Minibinder design against YafP

The target was the putative N-acetyltransferase YafP from Roseovarius.

Target sequence: MRAKDPTLAPCPPDIRIRPYEPRDTPKVLEVFQTAITQGAARCYDAAQREAWAAGLVEVEAMATRLTGLEVWVAVRAESDQVVGFMTLAPSGHIDFAYVAPTVMGQGVAQALYEVVEPRARAAALARLITEASHLARRFFACRGWQVDRAARVQRAGVTLENFAMSKPLGIKNSAG

Starting binder sequence: MTAREAFEEAYFRVMLALQRKYQKLKAEGKDEELIEIYRRLRIFLQKLYFAVNGEFPSPLFTV

Here is the predicted structure of the unmutated complex.
């Protein structure tokens, strides 16, 4: 019985996935900040979360970091409020996959992923790659990704563990 | 330690101090002008990082 995978919870019916627009950037930054500072608390201590969130603290930095990526946002249908976002680089790298703490565990990341993986396949990418937190590791593993290695990053004397993960897409391998 | 690694270390030490003070000032809510000064200092420092490196800091990993 697989009832124990919370990452497969149905997405709330008032959530819609659409392409990112530049006007979303302030809310995208807020989701990034709060998913880390509040949402990652069960796996990372306060010093770790502060060091992680300090990477991007202003709107123009976030906008620049998103340049050249395919960016999808999860929004509340009535208000257009951004509650999550996920990116796809031309290389197949997912640079960002973040959901607001208020909707964590409610299927929003799954809804975003259901847009992103088909986009990667349509772009003929050989595989997807990311660096996953402890929180994201299970989400990606449940969707057929493998852990390639555990890793540690240092920021201002603070060590944060993460996981290099990948998923072969297979559809571009025509050699036999 | 390379000069780039030393810059990275110093940058984040200062940024973390600014963020902690900013959040404390916001939580207290008593000095609007000082809150705004710290908000702007964080922004300035992040732009300085870009001026030095040609890119903003890594978002590290997915959540």
């Amino acid at each position: 019985m697989r009832a124990k995978d919370p990452t497969l919870a149905p997405c709330p019916p008032d959530i819609r996935i659409r392409p990112y627009e530049p006007r979303d950037t302030p809310k995208v930054l807020e989701v990034f900040q709060t998913a880390i500072t509040q949402g990652a608390a069960r796996c990372y201590d306060a010093a770790q979360r502060e060091a992680w969130a300090a990477g991007l603290v202003e709107v123009e930095a976030m906008a620049t970091r998103l340049t050249g990526l395919e960016v999808w946002v999860a929004v509340r249908a009535e208000s257009d409020q951004v509650v999550g976002f996920m990116t796809l680089a031309p290389s197949g790298h997912i640079d960002f996959a973040y959901v607001a703490p208020t909707v964590m565990g409610q299927g929003v990341a799954q809804a975003l992923y259901e847009v992103v993986e088909p986009r990667a396949r349509a772009a003929a990418l050989a595989r997807l790659i990311t660096e996953a937190s402890h929180l994201a590791r299970r989400f990606f593993a449940c969707r057929g990704w493998q852990v390639d290695r555990a890793a540690r990053v240092q920021r201002a004397g603070v060590t944060l563990e993460n996981f290099a993960m990948s998923k072969p897409l297979g559809i571009k391998n025509s050699a036999g | 330690m390379t000069a780039r690694e030393a810059f990275e270390e110093a940058y984040f030490r200062v940024m973390l101090a600014l963020q902690r003070k900013y959040q404390k000032l916001k939580a207290e809510g008593k000095d609007e002008e000082l809150i705004e000064i710290y908000r702007r200092l964080r922004i300035f420092l992040q732009k300085l990082y870009f001026a030095v490196n040609g890119e903003f800091p890594s978002p590290l990993f997915t959540v």

Every structure and every effect reported here comes from a computed prediction, not from a measurement.

Candidate 1. R42L replaced an arginine in the binder's second helix that lay against target Val57. The mutation was predicted to stabilize the complex, and this candidate became the parent sequence. Leu42 only grazed target Val57 and Glu58, while in the binder's first helix Glu9 and Arg13 gained contacts with target Ala156. The benefit may have come from a shift in how the helices sat, since the leucine itself touched so little.

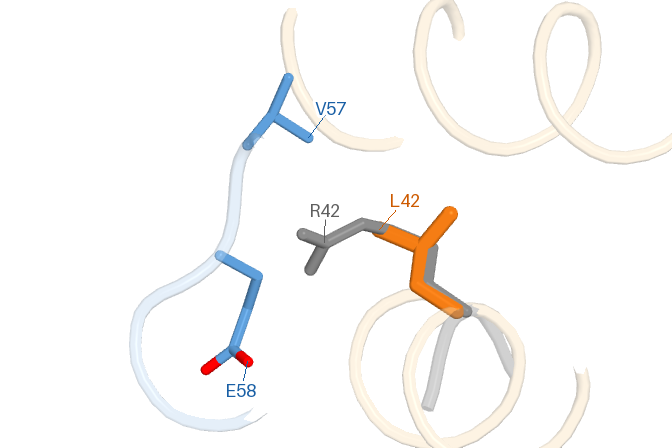
R42L near target Val57 and Glu58, with the old binder laid onto the new pose; in close-ups the old side chain is gray, the new one orange and target residues blue. In every panel, a dashed line is a polar contact in that particular model; the description keeps to bonds found in a majority of the models.

Candidate 2. E9R/F12M/Q23N altered the first helix. Glu9 had hydrogen-bonded to the backbone of target Ala156 and Gly157, Phe12 had rested on target Ala54 and Arg155, and Gln23 had touched target Val57. Together the mutations were predicted to destabilize the complex. Arg9 found no steady partner and Asn23 scarcely reached Val57, although Met12 kept the old contacts and added Ala156. The lost hydrogen bonds were a plausible cause, but no mutation was tested separately.

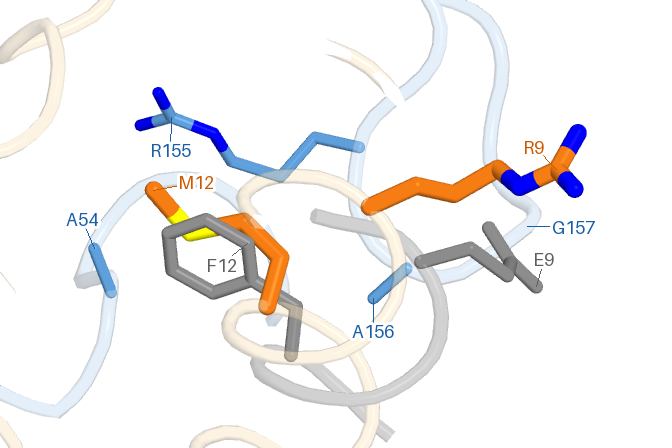
F12M and E9R with target Ala54, Arg155, Ala156 and Gly157.

Candidate 3. F56T changed a phenylalanine in the binder's C-terminal loop that lay across target Thr64 and Arg65. A less stable complex was predicted. Thr56 reached only Arg65, and binder Ile43 lost contact with target Glu58. A short, polar side chain probably could not cover this surface as the broad ring had.

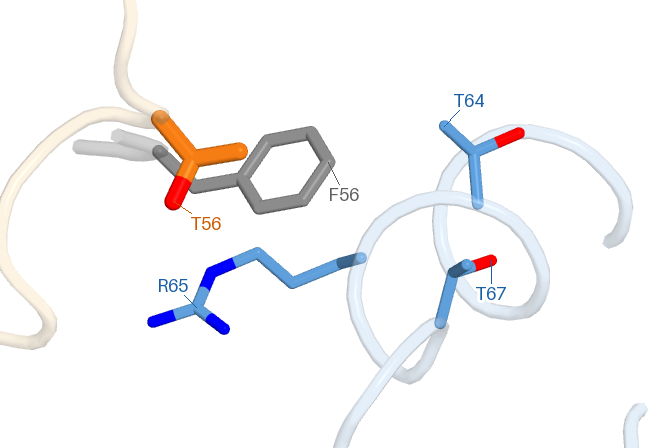
F56T with target Thr64, Arg65 and Thr67.

Candidate 4. L16K put a positive charge in the first helix, where leucine had touched target Glu50 and Ala54. This was predicted to destabilize the complex. Lys16 stayed against Glu50 without forming a salt bridge, left Ala54 and hydrogen-bonded to the backbone of target Ala156. The new bond apparently did not make up for the leucine's nonpolar packing.

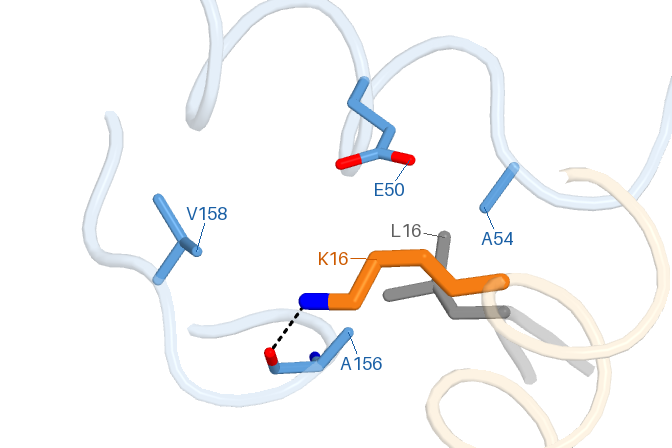
L16K with target Glu50, Ala54, Ala156 and Val158.

Candidate 5. F61Y added a hydroxyl to a loop residue surrounded by target Tyr44, Trp52, Ser133, Leu160, Glu161 and Asn162, with its backbone bonded to target Tyr98. Predicted stability was essentially unchanged, and the parent sequence was kept. Tyr61 preserved all these contacts and added a hydrogen bond to the Glu161 backbone. The ring seemed to do the work, with the new bond perhaps only repaying the cost of taking the hydroxyl out of water.

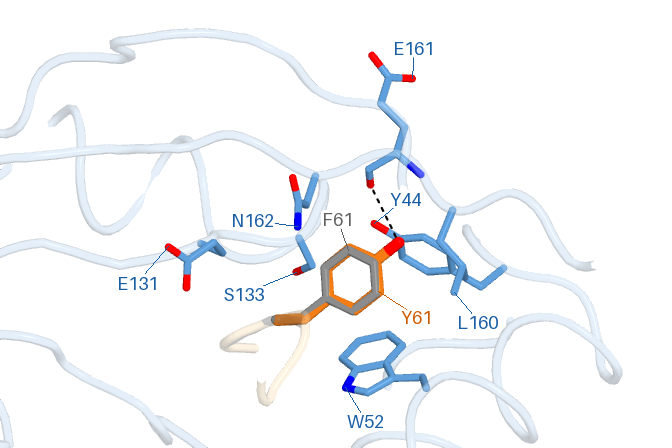
F61Y with target Tyr44, Trp52, Ser133, Leu160, Glu161 and Asn162.

Candidate 6. M15Y replaced a first-helix methionine that sat against target Gly55. The prediction was a strongly destabilized complex. Tyr15 lay on target Ala54 and Val57 instead, and binder Glu9 and Gln19 lost their hydrogen bonds to the backbone of target Ala156 and Gly55, respectively. The rigid ring may have displaced the helix from a loop that the flexible methionine could follow closely.

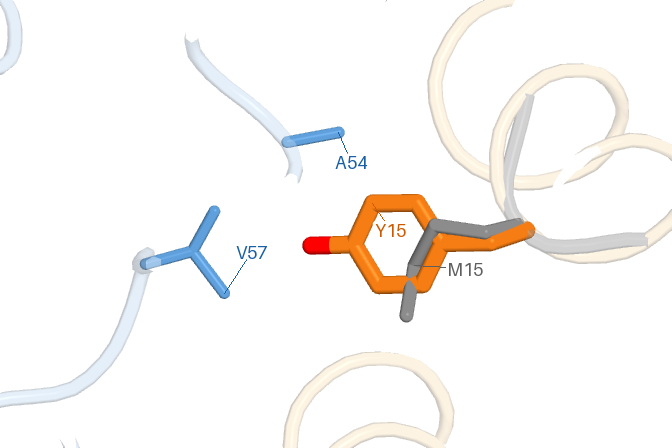
M15Y with target Ala54 and Val57, the old binder laid onto the new pose.

Candidate 7. K47R/F56M/V63Q touched the second helix and the loop. Lys47 had only brushed target Glu60 and Thr64, Phe56 had covered target Thr64 and Arg65, and the terminal Val63 had nestled among target Trp52, Tyr98 and Leu135. The combination was predicted to destabilize the complex severely. Yet Arg47 formed a salt bridge with Glu60, Met56 kept both contacts, and Gln63 gained hydrogen bonds while losing Leu135. A polar amide may have suited that largely hydrophobic site poorly, but the contacts did not single out a cause.

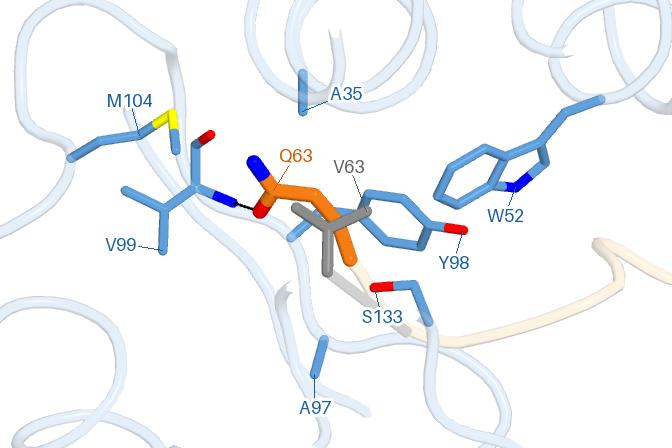
V63Q with target Ala35, Trp52, Ala97, Tyr98, Val99 and Ser133.

Candidate 8. L16D placed a short, acidic side chain where the binder's leucine had met target Glu50 and Ala54. A large loss of stability was predicted. Asp16 touched only target Ala156, while binder Glu9 came away from Ala156 and Phe12 from Ala54. As with lysine, the loss of nonpolar packing probably mattered, and repulsion from Glu50 could explain why aspartate fared worse.

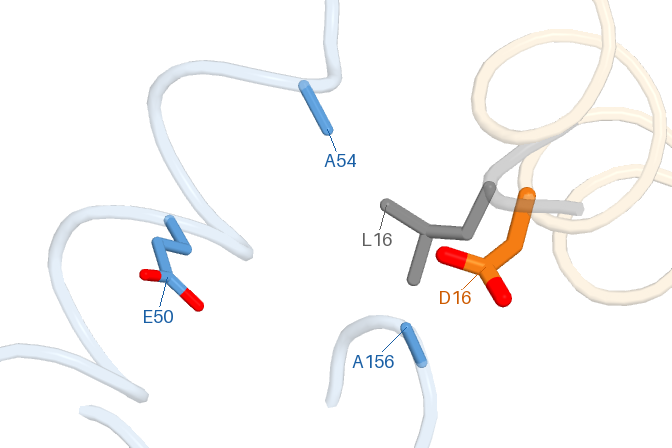
L16D with target Glu50, Ala54 and Ala156.

Candidate 9. K47Y exchanged the second-helix lysine, which had only glancing contact with target Glu60 and Thr64, for an aromatic residue. It was predicted to leave stability about the same and was not carried forward. Tyr47 settled against Thr64, while the first helix gained some contacts and lost others. This position probably lay at a tolerant edge of the interface.

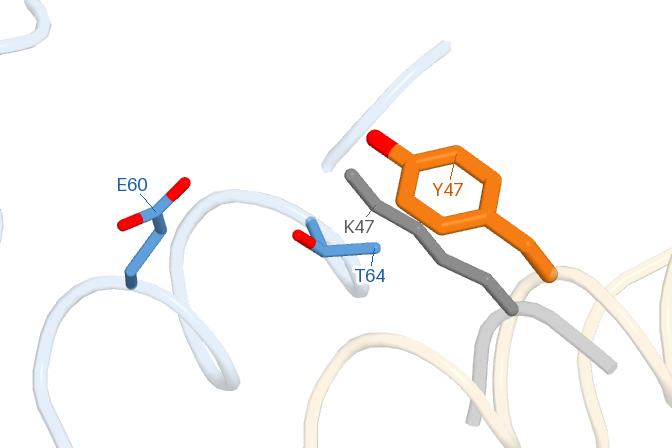
K47Y with target Glu60 and Thr64.

Candidate 10. M15D introduced an acid in place of the binder methionine resting on target Gly55. The complex was predicted to be destabilized. Asp15 hydrogen-bonded to the Gly55 backbone, but binder Phe12 and Leu16 both lost contact with target Ala54. Taken with the tyrosine result, this suggested that the site preferred a side chain that was both nonpolar and flexible.

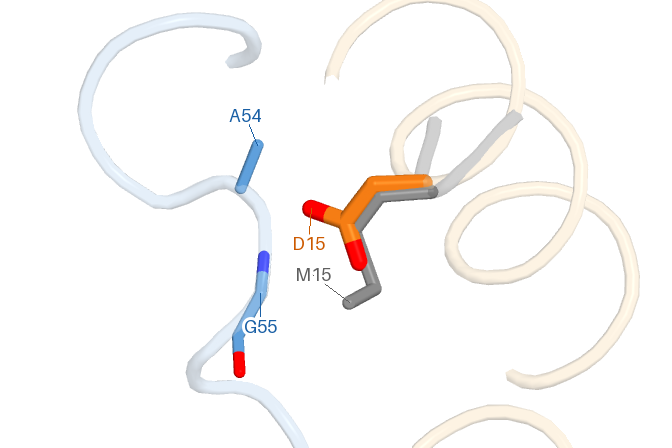
M15D with target Ala54 and Gly55.

Candidate 11. L42M swapped the second-helix leucine, which lightly touched target Val57 and Glu58, for an unbranched hydrophobic residue. This was predicted to destabilize the complex greatly. Met42 made only slight contact with Val57, and binder Glu9 and Gln19 lost their hydrogen bonds to the target backbone. The contacts at position 42 did not explain so large an effect. Since leucine outperformed both arginine and methionine, its compact, branched shape may have helped position the helices.

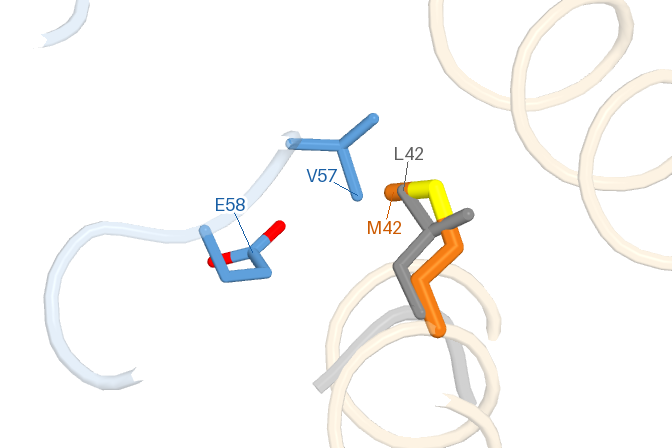
L42M with target Val57 and Glu58, the old binder laid onto the new pose.

Candidate 12. R20Q removed the charge from a first-helix arginine that formed a salt bridge with target Glu50. The prediction showed a destabilized complex. Gln20 still touched Glu50 and hydrogen-bonded to it, while binder Phe12 lost target Ala54. A neutral hydrogen bond was probably a weaker substitute for the charge pair.

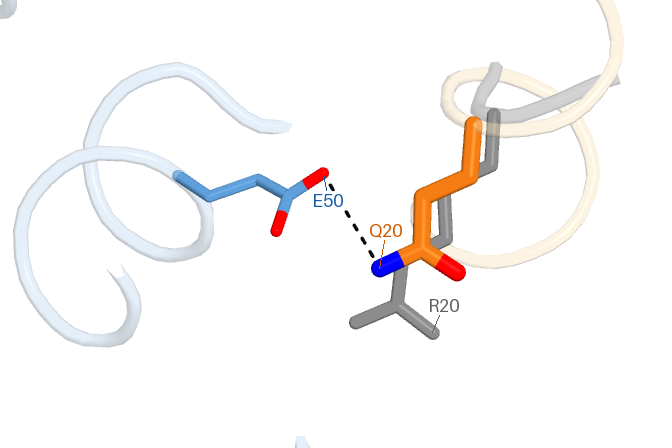
R20Q with target Glu50.

Candidate 13. M15W/Y22H/V63A changed both the first helix and the C-terminus. Met15 had touched target Gly55, Tyr22 had lain on target Val57 and Glu58, and Val63 had contacted target Trp52, Tyr98 and Leu135. The set was predicted to be strongly destabilizing. Trp15 spread over target Ala54, Gly55 and Val57, His22 had no lasting contact, and Ala63 lost Leu135. Binder Gln19 also lost its bond to Gly55, as it had with Tyr15, so a bulky ring at position 15 was one suspect among the three changes.

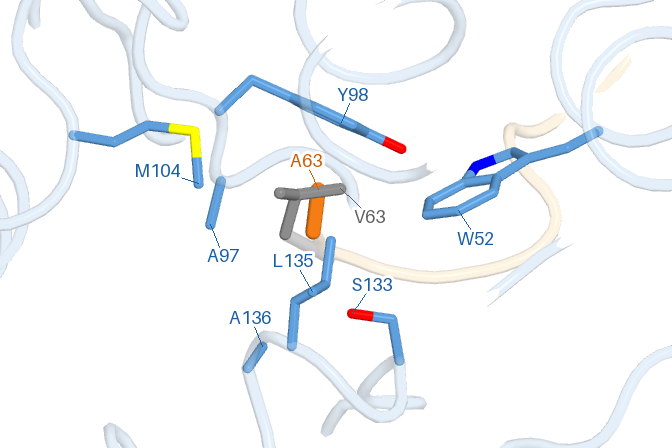
V63A with target Trp52, Ala97, Tyr98 and Leu135.

Candidate 14. Y22F/L60K/F61Y combined one helix mutation with two in the loop. Tyr22 had contacted target Val57 and Glu58, Leu60 had touched target Trp52, Val153 and Arg155, and Phe61 had filled the pocket lined by target Tyr44, Trp52 and Leu160. Predicted stability fell. Phe22 kept its contacts, Lys60 lost Trp52, and Tyr61 lost Tyr44. Because F61Y alone had been neutral, a positive charge near Arg155 was a reasonable explanation, though L60K was not isolated.

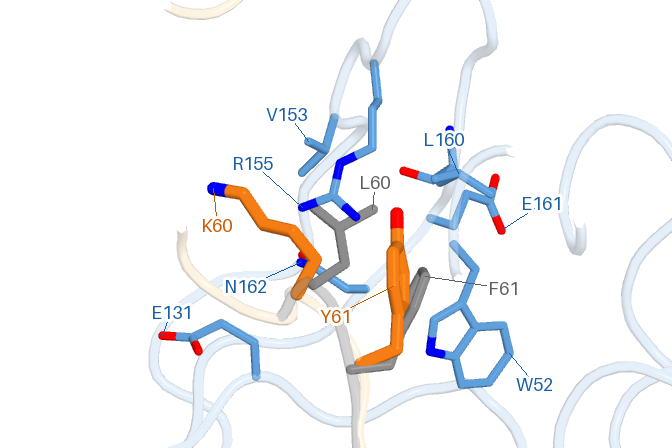
F61Y and L60K with target Trp52, Val153, Arg155, Leu160, Glu161 and Asn162.

Candidate 15. R13Q/L60K/F61E replaced Arg13, which touched target Ala156, along with loop residues Leu60 and Phe61, which shared target Trp52 and reached toward target Arg155 and Leu160, respectively. A much less stable complex was predicted. Gln13 kept its contact, but Lys60 sat near the like charge of Arg155, and Glu61 lost target Tyr44, Leu160, Glu161 and Asn162. Trading the ring for an acid probably added to any penalty from the lysine, although the effects could not be separated.

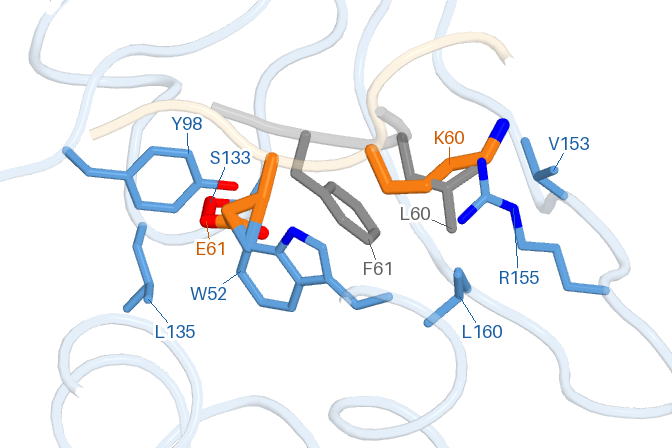
F61E and L60K with target Trp52, Tyr98, Ser133, Val153, Arg155 and Leu160.

Candidate 16. M15Q/R20F/F56A changed the binder residues that touched target Gly55, paired with target Glu50, and covered target Thr64 and Arg65, respectively. These mutations were predicted to destabilize the complex markedly. Gln15 stayed on Gly55 and bonded to the backbone of target Ala54, Phe20 had no stable partner, and Ala56 reached only Arg65. Single mutations at all three positions had been unfavorable, so the damage may have been shared.

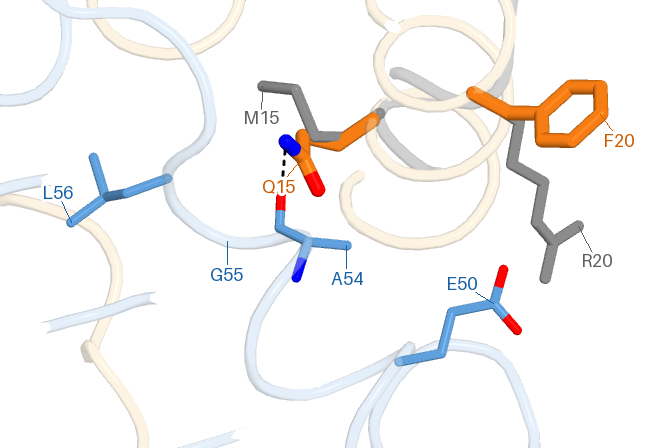
M15Q and R20F with target Glu50, Ala54, Gly55 and Leu56.

Candidate 17. Q19S/L60P/V63A altered one first-helix residue and two in the loop. Gln19 had bonded to the backbone of target Gly55 and touched target Val57, Leu60 had contacted target Trp52, Val153 and Arg155, and Val63 had met target Trp52, Tyr98 and Leu135. The combination was predicted to stabilize the complex and became the new parent sequence. Ser19 kept both interactions. Pro60 moved to a hydrophobic patch of target Phe32, Leu56 and Phe96, while Ala63 gave up Leu135 but retained its backbone bond to target Ala97. Proline may have improved packing and stiffened the loop, but credit could not be assigned to one mutation. The presence of V63A here suggested that it had not been the main problem in candidate 13.

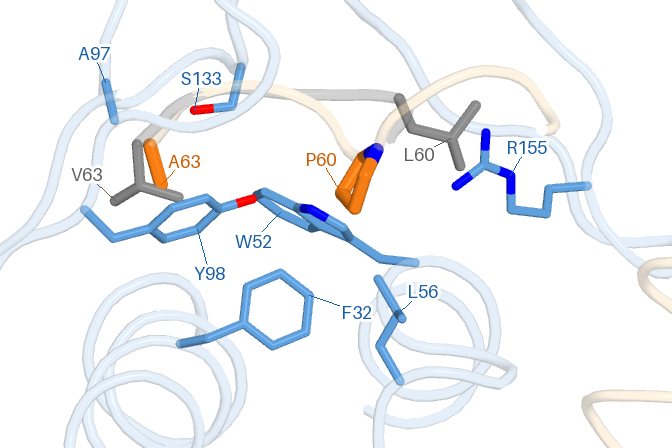
V63A and L60P with target Phe32, Trp52, Leu56, Ala97, Tyr98 and Arg155.

Candidate 18. T62Q lengthened a loop threonine that fitted against target Ile94, Phe96, Ala97 and Phe140 and hydrogen-bonded to target Thr130, Glu131 and Ser133. Relative to the new parent sequence, it was predicted to destabilize the complex. Gln62 kept the main-chain bonds and reached the backbone of Ile94, Asp95 and Phe96, but lost the packing on Ile94 and Phe140 and the side-chain bonds to Thr130 and Glu131. Threonine's methyl and hydroxyl probably matched this small, partly polar pocket better.

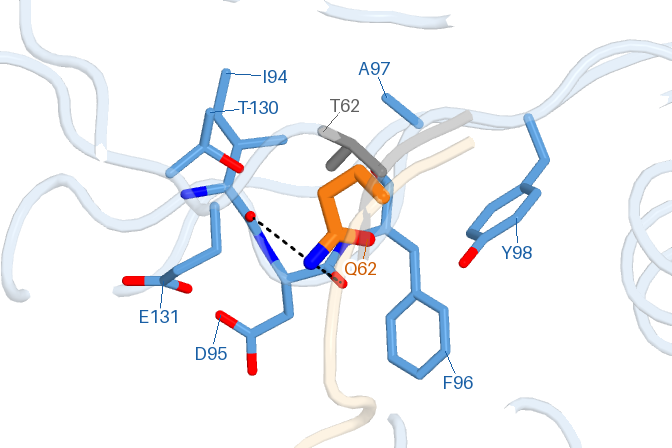
T62Q with target Ile94, Asp95, Phe96, Ala97, Thr130 and Glu131.

The best design was candidate 17, carrying Q19S/R42L/L60P/V63A. Its modelled interface was confident, and its complex was predicted to be far more stable than that of the starting binder.

Final binder sequence: MTAREAFEEAYFRVMLALSRKYQKLKAEGKDEELIEIYRRLLIFLQKLYFAVNGEFPSPPFTA

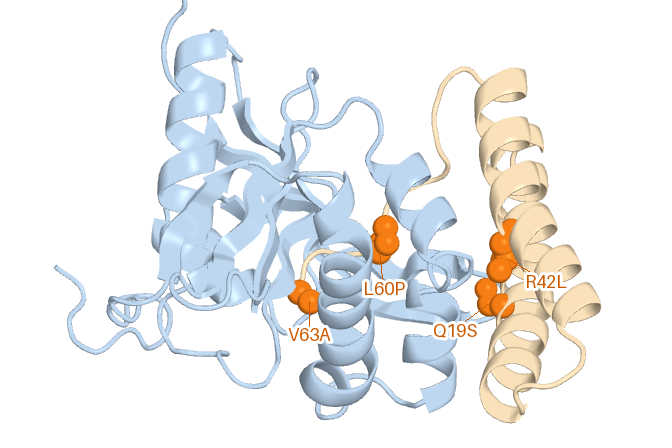
The final complex, with the target in pale blue, the binder in pale orange and side chains that differ from the start as orange spheres.

The predictions favored a binder whose C-terminal loop bonded to target Ala97, Tyr98, Glu131 and Ser133 through its backbone. That loop did best with an aromatic ring at binder position 61 against target Trp52 and Leu160, threonine at 62, and phenylalanine at 56 over target Thr64 and Arg65. Proline at 60 and alanine at 63 were favored as a set with serine at 19. Along the first helix, the preferred residues were glutamate at 9 for the backbone of target Ala156 and Gly157, methionine at 15 on target Gly55, leucine at 16 on target Ala54, and arginine at 20 opposite target Glu50. In the second helix, leucine was preferred at 42, while 47 accepted lysine or tyrosine.

The predictions argued against rings or an acid at binder position 15, either charge at 16, loss of the positive charge at 20, methionine at 42, a small side chain at 56 and glutamine at 62. Charges at 60 and 61 also looked unfavorable, though they were tried only in combinations. New hydrogen bonds generally brought no predicted gain when they came at the cost of close nonpolar packing.